Biochemist: The target is an acyl carrier protein from Streptomycetaceae. Where does the nanobody sit on it?

Target: MTDTDHEALIRLVCQVVRLMAPQQPRAVRPADRLVGDLGFHSLALVEMSFTLEGLFSLDEMAMEDARRIVRVQDIADLVREAIEEGAGQMPSDDDLSDLAERYGTVWEPVS

Starting nanobody: QVQLQESGGGLVQAGGSLRLSCAASGNTLSRQAVGWYRQAPGKEREFVAAISAGGRTEYADSVKGRFTISRDNAKNTVYLQMNSLKPEDTAVYYCASFFPSYWGQGTQVTVSS

Folding the sequences together gives this model.
């Protein structure tokens, strides 16, 4: 994956996490901790895990690494590695629209 | 077009059991994670349990040890076995698939004290 594609993936992951974060932050940074900074409790983490698995089409092997996730950047790294190994894929625009609708909003592409 | 249908809800005494079913038509659930959610009157919808395509399960802390999610791929159905029911479990229960996202219409569970 090129540096430009990796940067775009990081931005996408930040937007996805922002939608799911219990504290409804205005912005999410790659360095933000899911629990300590964004307020994800155990239930929110479980729901996010299944959502990310479906959204990026991650296989069971890719999801085994999810236990090491602490920060938003760790999600981007996991997804990048999965895509590079053929164990995941980028979501479609329809998938992103469905996710946003679940949280009562409209998907806005990163500018 | 995929449709999900919940069944098995009803009125039950506290301490009792119910088994909910989530059946799909128009597509197979065997390659999809499926979750159960519930919504009580005046409350936000909450996650209850989910099962991955490979059979990995997760539960909300409030139901862990009492509820069991399972799947029967031959019947294209996901189940939620609810034991030791409490009045706090009273809600409309929904099943949903994860991406593509499909929702059922819901089934009422009422637990009387």
């Amino acid at each position: 994956m090129t540096d430009t594609d990796h940067e775009a993936l990081i931005r996408l992951v930040c937007q996805v996490v922002r939608l799911m974060a219990p504290q409804q932050p205005r912005a999410v940074r790659p360095a933000d901790r899911l629990v300590g900074d964004l307020g994800f409790h155990s239930l929110a983490l479980v729901e996010m895990s299944f959502t990310l698995e479906g959204l990026f089409s991650l296989d069971e092997m890719a999801m085994e690494d999810a236990r090491r996730i602490v920060r938003v950047q760790d999600i981007a790294d996991l997804v990048r590695e999965a895509i590079e190994e053929g164990a995941g894929q980028m979501p479609s625009d329809d998938d992103l629209s469905d996710l946003a609708e679940r949280y009562g909003t409209v998907w806005e592409p990163v500018s | 077009q995929v449709q999900l249908q919940e069944s098995g809800g009803g009125l039950v005494q506290a301490g009792g059991s119910l088994r909910l079913s989530c059946a799909a038509s128009g597509n197979t659930l065997s390659r999809q994670a499926v979750g159960w959610y519930r919504q009580a009157p005046g409350k936000e919808r909450e996650f209850v349990a989910a099962i991955s395509a490979g059979g990995r399960t997760e539960y909300a802390d409030s139901v862990k040890g009492r509820f069991t999610i399972s799947r029967d791929n031959a019947k294209n159905t996901v189940y939620l076995q609810m034991n030791s029911l409490k009045p706090e479990d009273t809600a409309v229960y929904y099943c949903a698939s994860f991406f593509p996202s499909y929702w059922g219409q819901g089934t009422q569970v009422t637990v009387s004290s």

Structural biologist: On a largely helical surface, where the target's hydrophobic L43, V46 and F50 lie beside acidic E47 and E53. Numbering is sequential along each chain, with no antibody scheme. All structures and outcomes here are computed rather than measured, and real binding may differ.

Biochemist: The first trial is S97->T in CDR3. Would it be worth keeping?

Structural biologist: Yes, predicted binding improves greatly, and it becomes the parent. Serine only grazes the target's R102, and threonine makes no lasting contact. Elsewhere, the binder's R56 and G54 backbone pick up the target's E60, though its S101 loses a hydrogen bond to R102. The branched side chain may act indirectly by settling the loop.

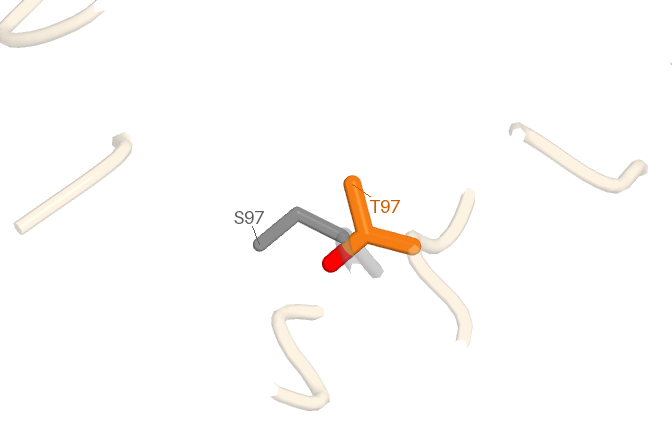
S97->T, with no target residue near enough to draw; close-ups show old side chains in gray, new ones in orange and target residues in blue. Each close-up shows one of several predicted models, with close polar atoms joined by dashes; the text goes by what most predictions agree on, which may be fewer bonds.

Biochemist: Would S52->D in CDR2 compromise the hold on the target?

Structural biologist: Unlikely; the predicted hold stays about the same, so the parent stands. Serine rests on the target's F50 and hydrogen-bonds to E60. Aspartate still touches F50, but sits near the like-charged E53, and the loop's links to E60 vanish, apparently at little cost.

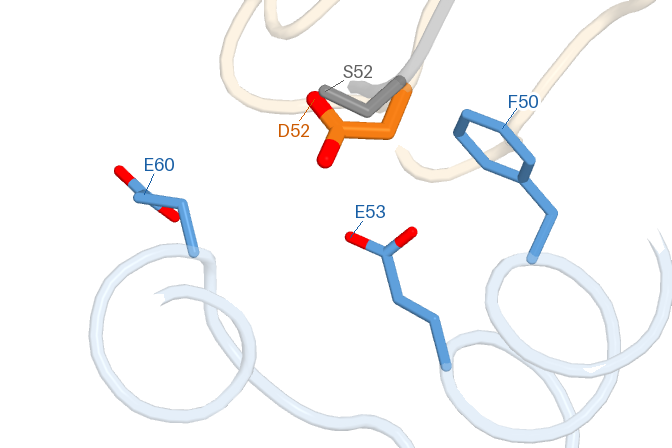
S52->D with the target's F50, E53 and E60.

Biochemist: Is I51->W, also in CDR2, an improvement?

Structural biologist: No, a predicted regression. Isoleucine hardly reaches the target's F50, and tryptophan finds no stable partner. The loop gains a backbone hydrogen bond to the target's E53 but releases E60, suggesting that the bulky ring disturbs its shape.

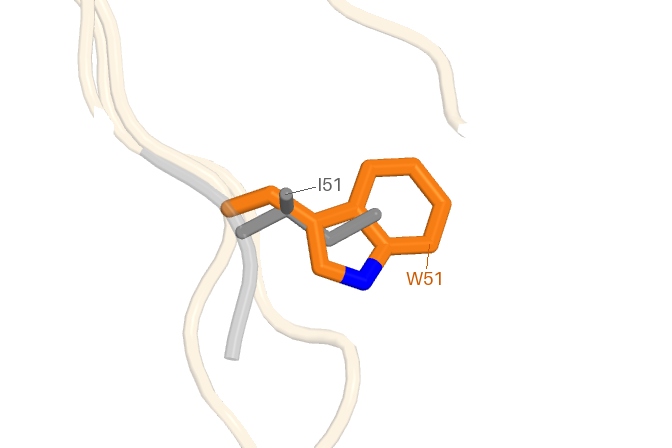
I51->W, with no target residue within drawing range.

Biochemist: Tell me whether F99->N in CDR3 gains or loses affinity.

Structural biologist: It loses a great deal of predicted affinity. Phenylalanine lies against the target's G54, L55, D95, D98 and L99. With asparagine the binder has no reliable placement, so there are no new contacts to interpret.

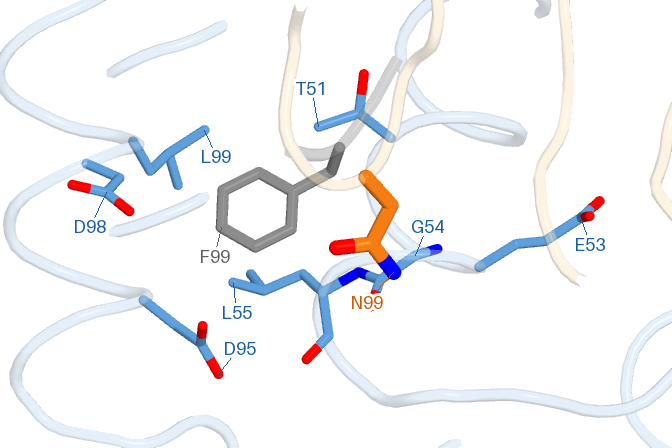
F99->N laid onto the parent's pose, with the target's T51, E53, G54, L55, D95, D98 and L99.

Biochemist: Gain, loss or no change from F99->R?

Structural biologist: A predicted loss. Arginine gives up the ring's packing on L55, D98 and L99, while forming a salt bridge with the target's D95 and hydrogen bonds to S57 and the L55 backbone. Next door, the binder's F98 loses touch with the target's E47 and R102. Attractive polar contacts need not add up to a better interface.

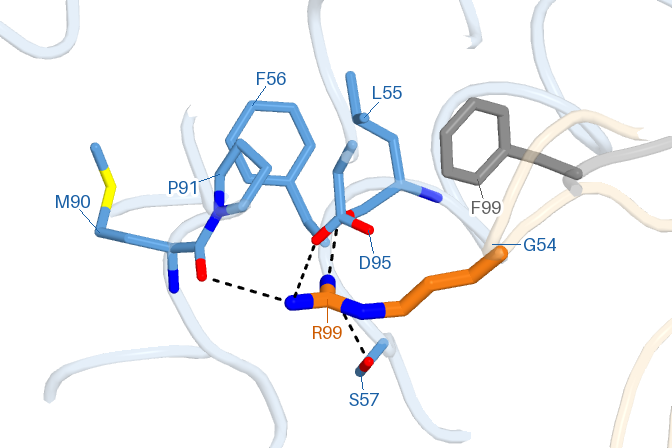
F99->R with the target's G54, L55, S57 and D95 among the residues drawn.

Biochemist: Explain what F99->S does to binding.

Structural biologist: It enhances predicted binding and becomes the parent. Serine retains only the target's G54 and L55 from the ring's partners, and the binder's S101 backbone gains a hydrogen bond to D98. The ring is evidently dispensable, though the contacts do not explain why serine and asparagine fare so differently.

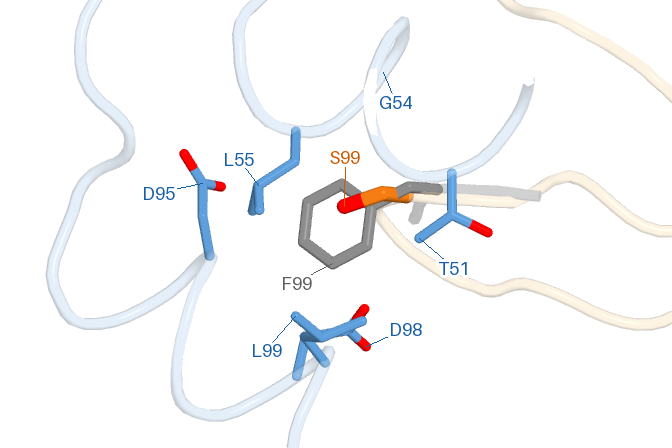
F99->S with the target's T51, G54, L55, D95, D98 and L99.

Biochemist: If S99->P were adopted, would it be worth keeping?

Structural biologist: Yes, modelled binding improves, making this the parent. The binder shifts, and position 99 leaves the target's G54 and L55 to pack on E47. The binder's R31 now hydrogen-bonds to the backbone of those vacated residues, and its Q1 reaches the target's E101. Its Y37 loses a hydrogen bond to E47, and its R56 a salt bridge to E60. Proline restricts the backbone, which may favor this arrangement.

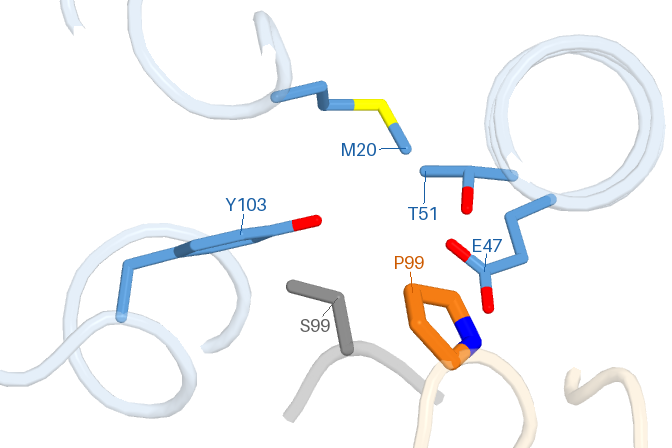
S99->P, with the old binder laid onto the new pose, beside the target's M20, E47, T51 and Y103.

Biochemist: Is R31->T in CDR1 likely to compromise the hold?

Structural biologist: Yes, the hold is expected to weaken. Besides those backbone bonds, arginine hydrogen-bonds to the target's S57 and forms a salt bridge with D95. Threonine, short and uncharged, keeps none of this, which probably accounts for the decline.

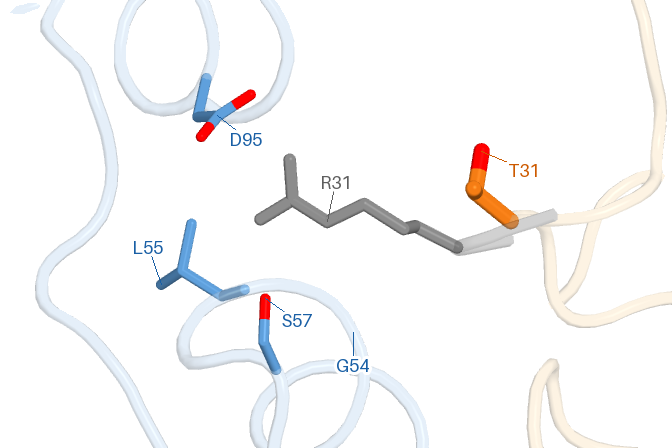
R31->T with the target's G54, L55, S57 and D95.

Biochemist: Does S101->K in CDR3 represent an improvement?

Structural biologist: No; predicted binding is neither better nor worse, and the parent stays. Serine touches the target's R102 and hydrogen-bonds to its backbone. Lysine drops that bond but lies along both R102 and Y103, seemingly an even trade.

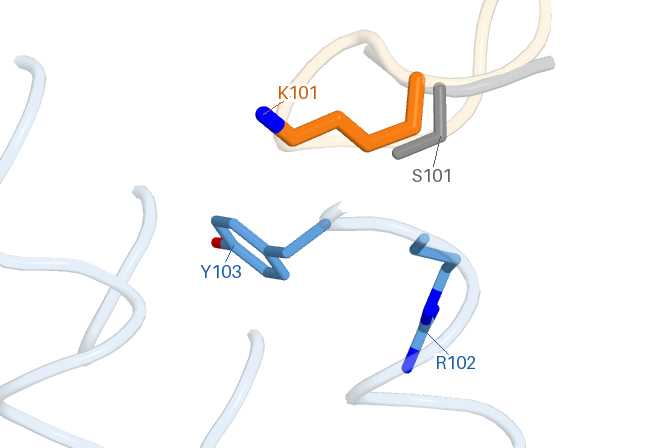
S101->K with the target's R102 and Y103.

Biochemist: Does S52->N gain or lose affinity?

Structural biologist: Predicted affinity falls sharply. In this parent, serine packs on the target's F50 and hydrogen-bonds to E53, and asparagine does both too. The losses are in CDR1: R31 releases the target's G54 and L55 backbone, and Q32 releases R102. The larger side chain may nudge the binder out of register.

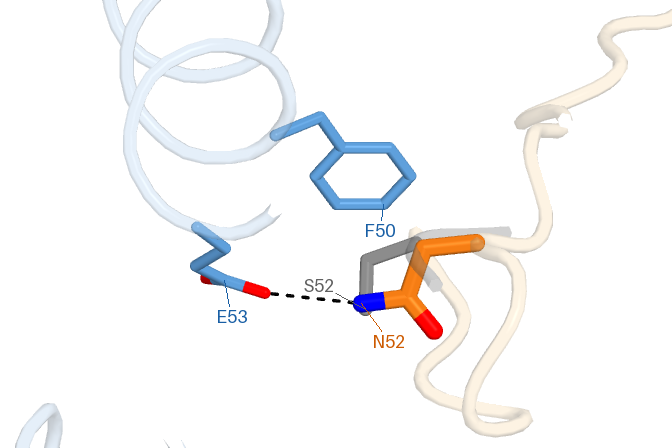
S52->N with the target's F50 and E53.

Biochemist: And P99->T: gain, loss or no change?

Structural biologist: A large predicted loss. Threonine leaves the target's E47, returns to G54 and L55, and hydrogen-bonds to the T51 backbone. The binder shifts, recovering its Y37 bond to E47 but losing the backbone bonds made by R31 and the Q1 link. That fits the idea that proline supports the parent's pose.

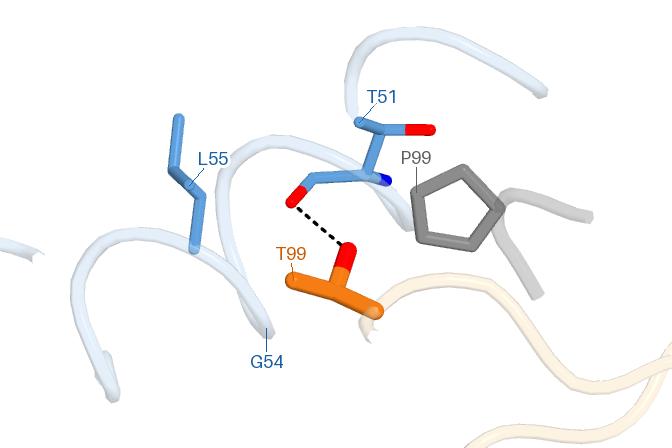
P99->T, with the old binder laid onto the new pose, beside the target's T51, G54 and L55.

Biochemist: What does S52->V do to binding?

Structural biologist: It severely impairs modelled binding. Valine touches the target's F50 and E53 but lacks serine's hydroxyl for bonding to E53. The binder's G54 backbone also loses E53, and its R31 loses L55. Since asparagine keeps a hydrogen bond and still suffers, shape probably matters as well as polarity in this pose.

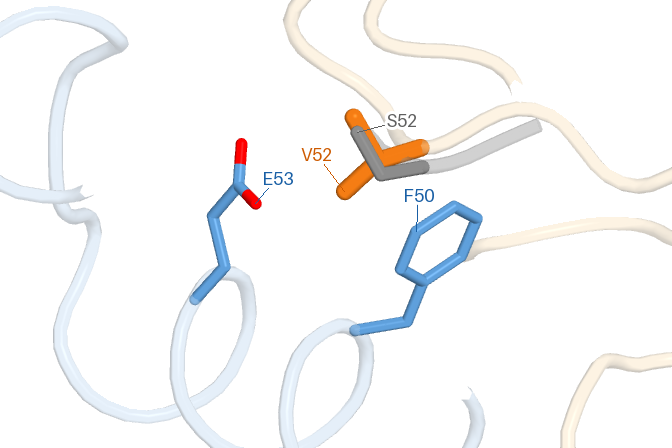
S52->V with the target's F50 and E53.

Biochemist: Would P99->G be worth adopting?

Structural biologist: No, predicted binding declines steeply. Glycine replaces proline's packing on the target's E47 with a backbone hydrogen bond, while the binder's Q32, S101 and Y102 all lose contacts with R102. A more flexible loop may hold that edge of the interface poorly.

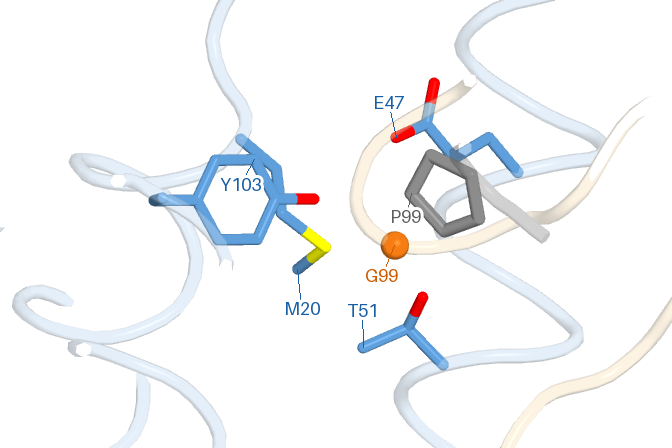
P99->G with the target's M20, E47, T51 and Y103.

Biochemist: Would G55->R in CDR2 compromise the hold?

Structural biologist: Unlikely; the computed hold barely changes, and the parent is retained. Both residues merely brush the target's E53, so the added charge gains no salt bridge. The binder's Q1 loses its bond to E101 with little apparent effect.

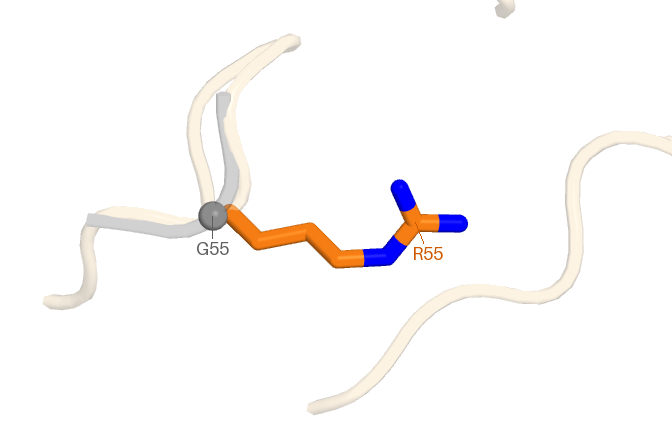
G55->R, with no target residue close enough to show.

Biochemist: Is the neighboring A53->R an improvement?

Structural biologist: No, the prediction is a regression. Alanine lightly touches the target's E53 and G54. Arginine hydrogen-bonds to the G54 backbone, but the binder's R31 loses its bonds there and at L55, and the Q1 link goes too. The arginines may be competing for the same spot.

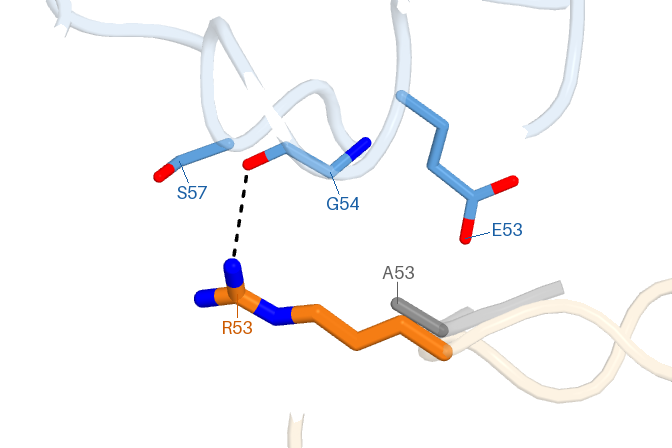
A53->R with the target's E53, G54 and S57.

Biochemist: Tell me whether P99->E gains or loses affinity.

Structural biologist: It is predicted to lose heavily. The binder shifts as with threonine, moving position 99 from the target's E47 to G54 and L55 and breaking the backbone bonds made by R31. Glutamate also lands near the target's D95 and D98, where repulsion may compound the loss of proline.

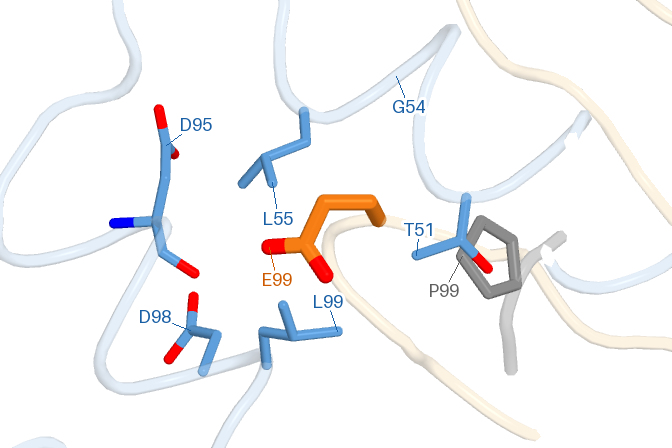
P99->E, with the old binder laid onto the new pose, beside the target's T51, G54, L55, D95, D98 and L99.

Biochemist: Gain, loss or no change from F98->Y in CDR3?

Structural biologist: A large loss in predicted binding. Phenylalanine nestles against the target's L43, V46, E47 and F50. Tyrosine keeps all but L43, which the binder's framework F47 also loses, and S101 releases the R102 backbone. The extra hydroxyl probably fits poorly in this mostly hydrophobic patch.

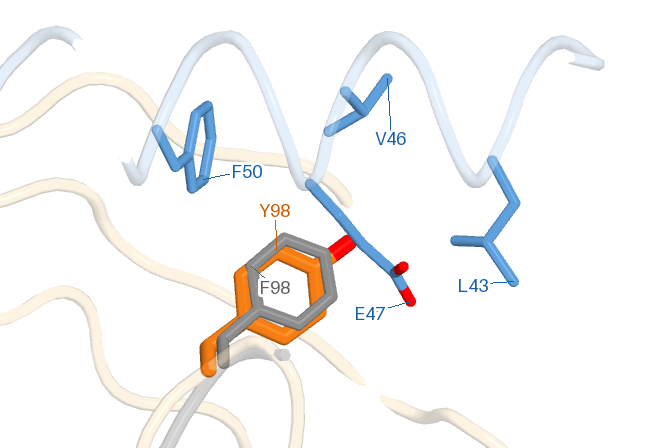
F98->Y with the target's L43, V46, E47 and F50.

Biochemist: Which design is best overall, and what does this target want?

Structural biologist: S97->T/F99->P, reached through serine at 99. It is predicted to bind far better than the start, with a confidently modelled interface.

Final nanobody: QVQLQESGGGLVQAGGSLRLSCAASGNTLSRQAVGWYRQAPGKEREFVAAISAGGRTEYADSVKGRFTISRDNAKNTVYLQMNSLKPEDTAVYYCATFPPSYWGQGTQVTVSS

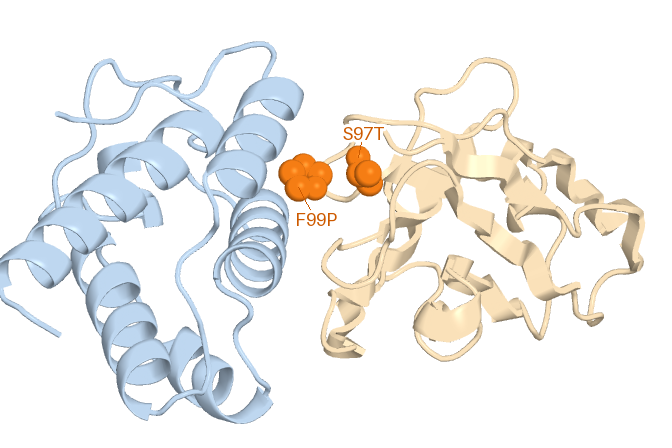
The final complex, with the target in pale blue, the binder in pale orange and side chains that differ from the start as orange spheres.

Structural biologist: The predictions favor hydrophobic cover for the target's L43, V46 and F50, supplied by the binder's F98, F47, A33 and A50. Around that, they favor a small hydroxyl at binder position 52 and R56's positive charge facing the target's E53, plus R31 reaching D95 and the G54 and L55 backbone. The binder's Q32, S101 and Y102 hold the target's R102. In CDR3, threonine at 97 and proline at 99 are preferred, probably for loop shape.

In the final pose, the predictions disfavor a hydroxyl on the ring at 98, asparagine or valine at 52, threonine at 31, arginine at 53, and threonine, glycine or glutamate at 99. Tryptophan at 51 fares poorly in an earlier parent, and added positive charge at 55 or 101 brings no expected benefit.